Variants of an antibody Fv designed against TsaE

The target was TsaE from Campylobacterota, a protein involved in making the tRNA modification threonylcarbamoyladenosine. The site consisted of helical segments and adjoining loops, with hydrophobic and aromatic side chains set among many acidic ones.

Target sequence: MKIVADAQGLGSVIEKILERFPKEGIILLQGDLASGKTTLVKAFVKALGIEEGATSPTFMVQQCYGDRVCHYDIYNEGTKKFVESGLLEELERPGYHFIEWADEDLKEILEHYGFDYLTIEIVPKEGKREYRLHYEA

Starting Fv: VH: EVQLVQSGAEVKKPGASVKVSCKASGYNFKKFFMHWVRQAPGQGLEWIGGIILIVDSQIYRRKFQGRVTMTADTSTSTVYMELSSLRSEDTAVYYCARLKRTILDYWGQGTLVTVSS VL: DVQVTQSPSSLSASVGDRVTITCRSSQSIRVSEGKNALSWYLHKPGKAPQLLIYEASNRFSGVPDRFSGSGSGTDFTLTISSLQPEDFATYYCMQNRFGSSTFGQGTKVEIK

All structures and binding outcomes described here were computed, and none was measured. Binder residues carry H: for the heavy chain or L: for the light chain, and target residues have no prefix. Numbering is sequential along each chain.

In the starting model, CDR-H1 and CDR-H3 gathered around H112 and Y113, while CDR-H2 lay against I109 and the helix bearing K80. The light chain touched G114 and E92.

The first design, H:D56K/H:S57D, ranked far below the start. H:D56 had made a backbone hydrogen bond to K80, and H:S57 had rested against V83 while hydrogen bonding to E84. The variant could not be placed reliably on the target. Repulsion was a plausible cause, since the old arrangement would put a lysine near K80 and an aspartate near E84.

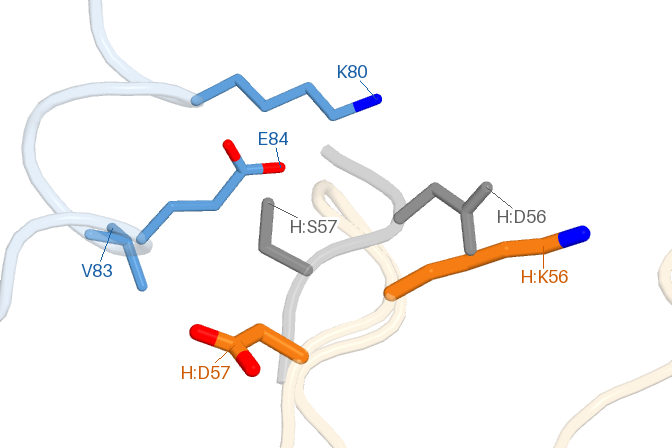
H:D56K/H:S57D beside K80, V83 and E84, with old side chains in gray, new ones in orange and target residues in blue. The close-ups each come from a single predicted structure, whose polar contacts are dashed; the text counts only contacts that most of the models share.

H:F33G/L:V31I was strongly disfavored by the calculation and gave no trustworthy model of the complex. The H:F33 ring had covered I109, H112 and Y113, and L:V31 had leaned on G114. Removing a whole ring seemed likelier to matter than adding a carbon to valine, but neither mutation was tested alone.

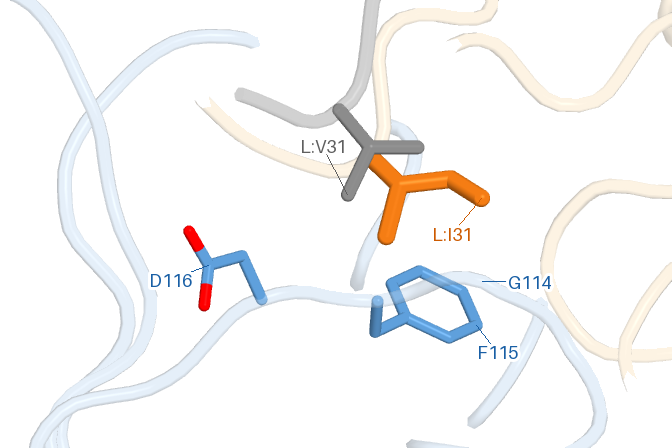
L:V31I laid onto the earlier design's pose, with G114, F115 and D116.

H:F33L was predicted to bind more tightly than the start and became the current lead. Leucine at this CDR-H1 position kept H112 and Y113 but no longer reached I109. Elsewhere, H:K31 gained a salt bridge to E108 and H:K100 met H112, while H:H35 lost its hydrogen bond to Y113 and H:S57 left V83. The smaller hydrophobic side chain may have let the loops settle more favorably.

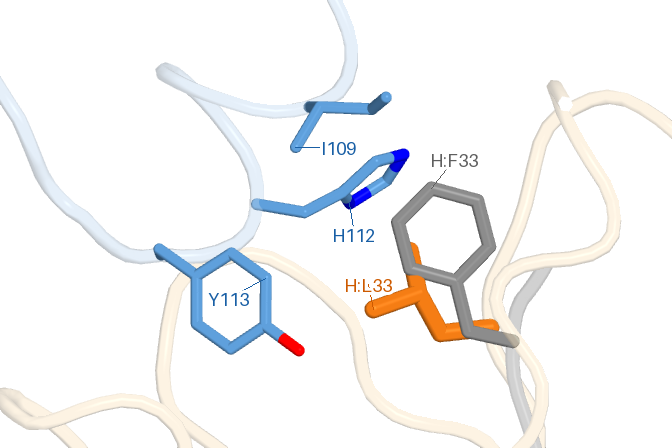
H:F33L with I109, H112 and Y113.

In CDR-L1, L:S32G was predicted to be harmless but no improvement, so it was not kept. Serine had touched D116 and hydrogen bonded to it, whereas glycine only grazed F115. That hydrogen bond apparently contributed little on balance.

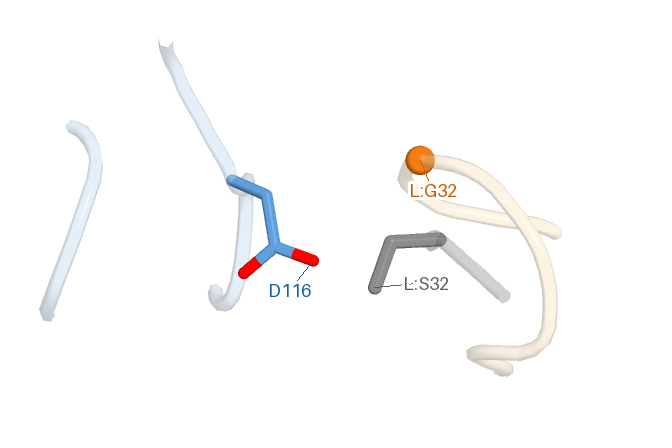
L:S32G next to D116.

L:V31L ranked about level with the current lead and was set aside. Valine and leucine both lay against G114, so the longer side chain found no new partner on this target loop.

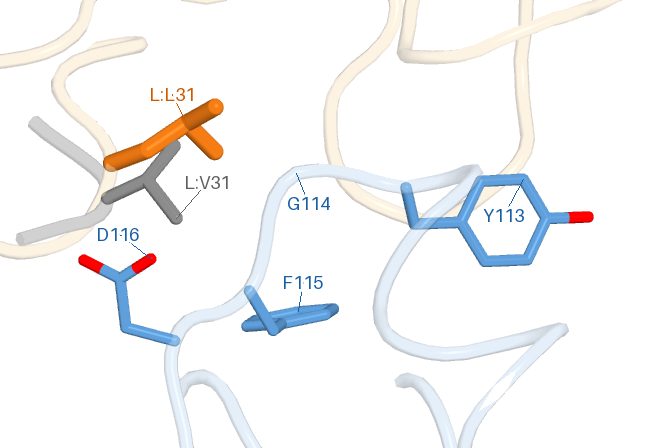
L:V31L with Y113, G114, F115 and D116.

The calculation heavily disfavored H:L33Y/H:R101D. Tyrosine regained I109, and H:H35 again hydrogen bonded to Y113, but H:K31 lost E108 and H:F32 lost H112. In CDR-H3, aspartate made a backbone hydrogen bond to H112 but could not replace the arginine's salt bridge to E111. Reversing a charge beside an acidic surface and restoring a bulky ring could both have contributed.

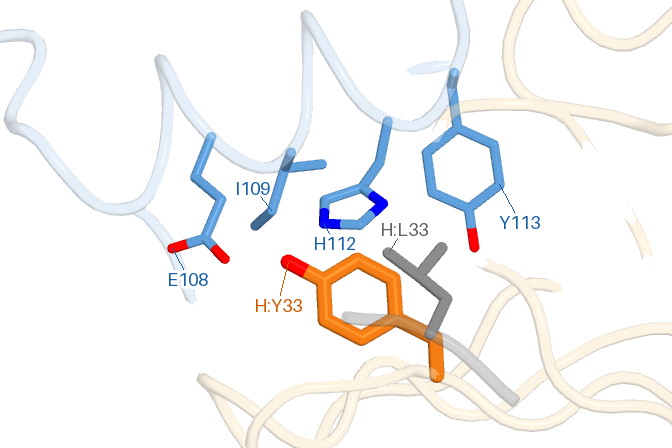
H:L33Y with E108, I109, H112 and Y113.

L:N96Q, in CDR-L3, ranked higher and joined H:F33L in the current lead. Asparagine had only brushed H112 and Y113, while glutamine packed against Y113. The extra methylene probably gave the reach needed to close a gap while keeping the same amide chemistry.

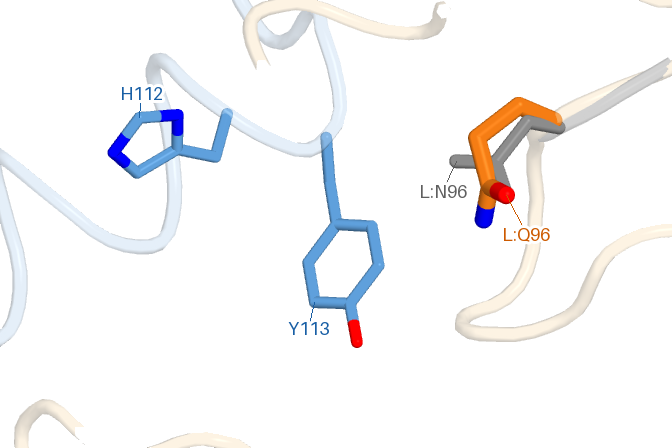
L:N96Q beside H112 and Y113.

With H:R101L, the Fv was predicted to bind more weakly. Leucine lay against E111 and H112 and kept a backbone hydrogen bond to H112, but the salt bridge to E111 disappeared, as did a bond joining the main chain to that of H112. Nonpolar contact seemed a poor substitute for a positive charge facing this glutamate.

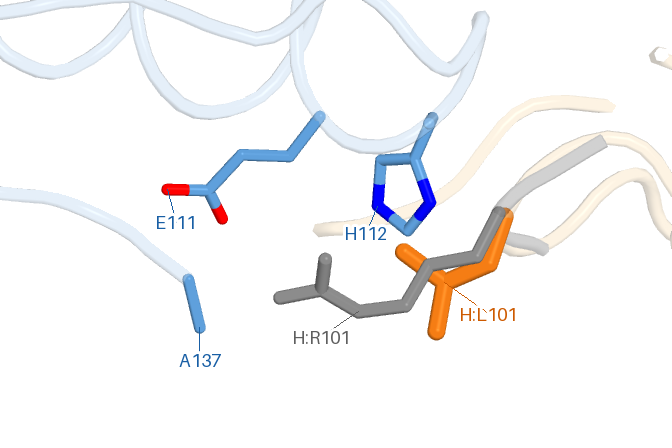
H:R101L with E111, H112 and A137.

L:S32E was predicted to be harmful. Glutamate still touched D116, but it traded the serine's hydrogen bond for a negative charge close to that aspartate. A new contact between L:F98 and E89 did not compensate. Because glycine had shed the same hydrogen bond without penalty, repulsion was the likelier explanation.

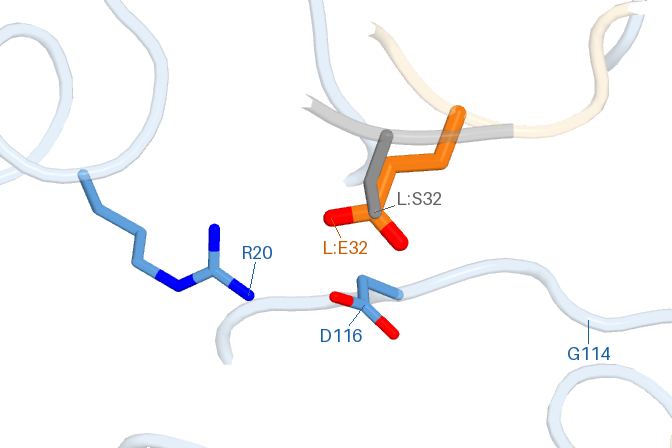
L:S32E with R20, G114 and D116.

H:L33M/H:S57R ranked much lower than the current lead. Methionine scarcely reached H112 and Y113, where leucine had packed. Arginine met V83 but gave up the serine's hydrogen bonds to K80 and E84. The backbone bond from H:D56 to K80 and the main-chain bond between H:R101 and H112 also went. Both positions lost contacts, so the drop could not be assigned to one.

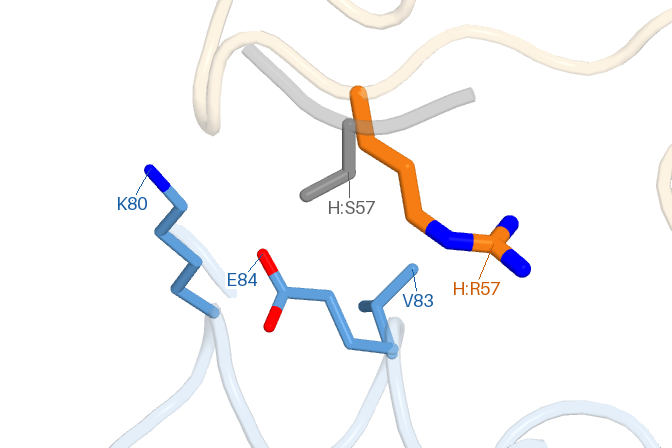
H:S57R beside K80, V83 and E84.

For H:V55A/H:S57K, the prediction was much weaker binding. Valine had nestled among T79, K80, D105 and I109 with a backbone hydrogen bond to K80, whereas alanine touched only K80 and V83. Lysine reached V83 without the serine's hydrogen bonds. H:I54 also lost E108 and I109, and H:D56 lost its bond to K80, suggesting that the pair had loosened much of CDR-H2.

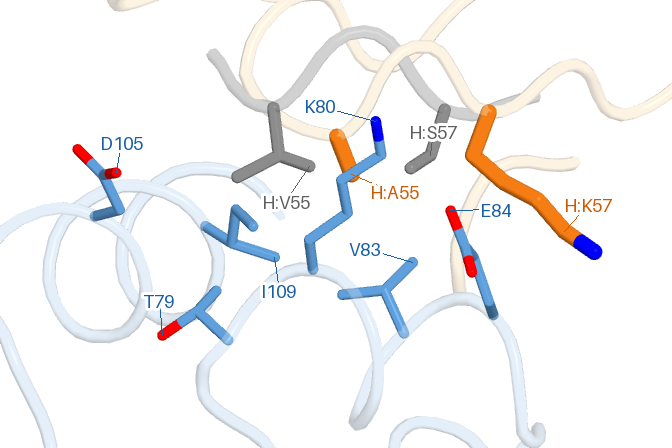
H:V55A/H:S57K with T79, K80, V83, E84, D105 and I109.

L:S32R/L:G99F was favored by the calculation, and both mutations were carried into the current lead. Where serine had engaged only D116, arginine stretched along E111, G114, F115 and D116. It formed a salt bridge to E111, a main-chain hydrogen bond with G114 and a hydrogen bond to the backbone of E136. In CDR-L3, glycine had hardly touched E92 and Y113, but phenylalanine fitted against L88, E89, E92, Y113 and F115.

Nearby, L:E33 and L:F98 gained backbone hydrogen bonds to D116 and Y113, respectively. L:K35 lost a salt bridge to D116, and the main chains of H:R101 and H112 no longer bonded to each other. A complementary charge and a ring covering hydrophobic surface could each have helped, but this design did not separate them.

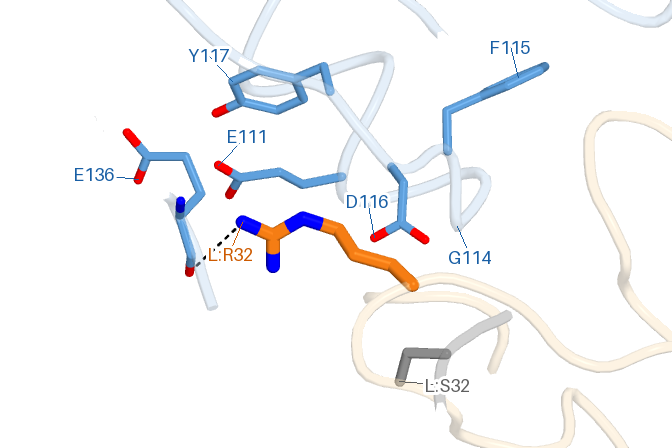
L:S32R with E111, G114, F115, D116, Y117 and E136, the old binder laid onto the new pose.

H:L33I/H:D56E left the ranking essentially unchanged and was not adopted. Isoleucine met H112 and Y113 as leucine had, and glutamate preserved the bond to K80, which ran through the backbone and presumably depended little on side-chain length. L:R32 picked up some packing against E136.

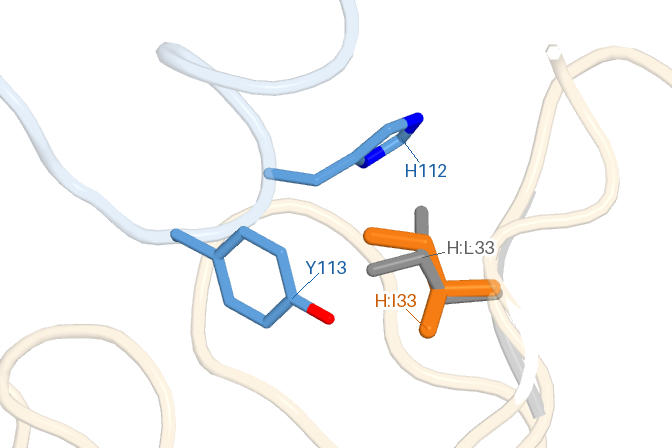
H:L33I beside H112 and Y113.

The calculation was indifferent to H:F32Y, and the current lead stood. Either ring rested on H112, and the added hydroxyl made no new bond to the target.

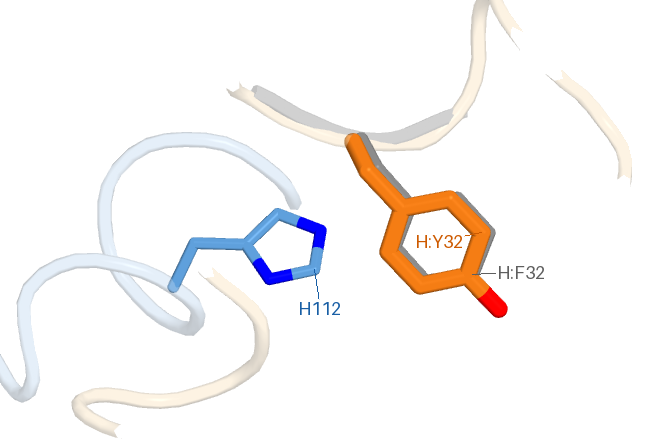
H:F32Y next to H112.

H:V55I/L:F99G ranked lower. Isoleucine kept most of the valine's contacts, exchanging T79 for V83, while the return to glycine left only a faint touch on Y113. H:S57 shifted from V83 toward K80 and E84, L:V31 left G114, and H:R101 regained its main-chain bond with H112 but lost the E111 salt bridge. Removal of the ring was the likelier cause, though isoleucine was never tested alone.

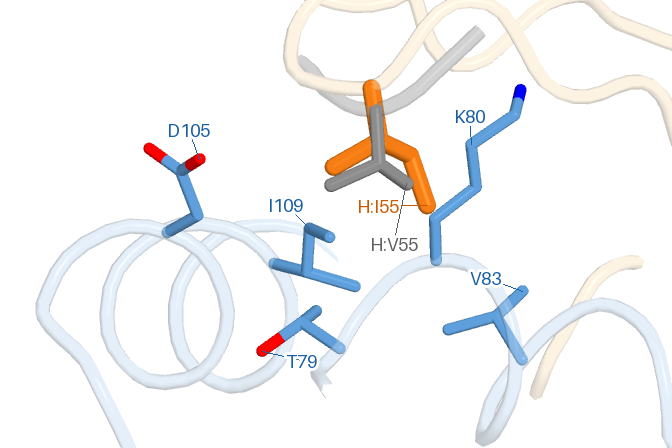
H:V55I with T79, K80, V83, D105 and I109.

The best design overall was H:F33L/L:S32R/L:N96Q/L:G99F. It ranked far higher than the start, and its interface was modelled with confidence.

Final Fv: VH: EVQLVQSGAEVKKPGASVKVSCKASGYNFKKFLMHWVRQAPGQGLEWIGGIILIVDSQIYRRKFQGRVTMTADTSTSTVYMELSSLRSEDTAVYYCARLKRTILDYWGQGTLVTVSS VL: DVQVTQSPSSLSASVGDRVTITCRSSQSIRVREGKNALSWYLHKPGKAPQLLIYEASNRFSGVPDRFSGSGSGTDFTLTISSLQPEDFATYYCMQQRFFSSTFGQGTKVEIK

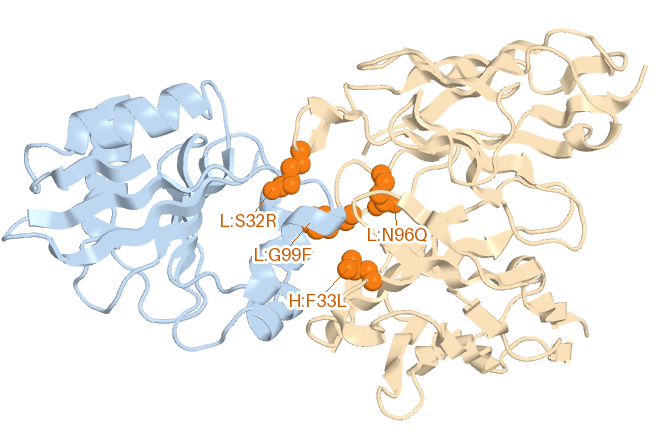
The whole final complex, with the target in pale blue, the binder in pale orange and side chains that differ from the start as orange spheres.

The predictions favored a binder that enclosed H112 and Y113 from both chains. That meant a branched aliphatic residue at H:33, leucine or probably isoleucine, with either phenylalanine or tyrosine at H:32 and the reach of glutamine at L:96. H:T102 and L:F98 secured the same target residues through main-chain hydrogen bonds. Arginine was preferred at H:101, facing E111. Arginine at L:32, also reaching E111, was favored together with phenylalanine at L:99, which extended the packing to L88 and F115. In CDR-H2, the best design retained hydrophobic H:I52, H:I54 and H:V55 against I109, an acidic residue at H:56 and a small polar serine at H:57.

The clearest things to avoid, according to the calculation, were a negative charge at L:32 beside D116 and loss of the positive charge at H:101. Designs with a charged residue at H:57, or with side chains cut back at H:33, H:55 or L:99, also ranked lower, although each carried a second mutation that may have shared the blame.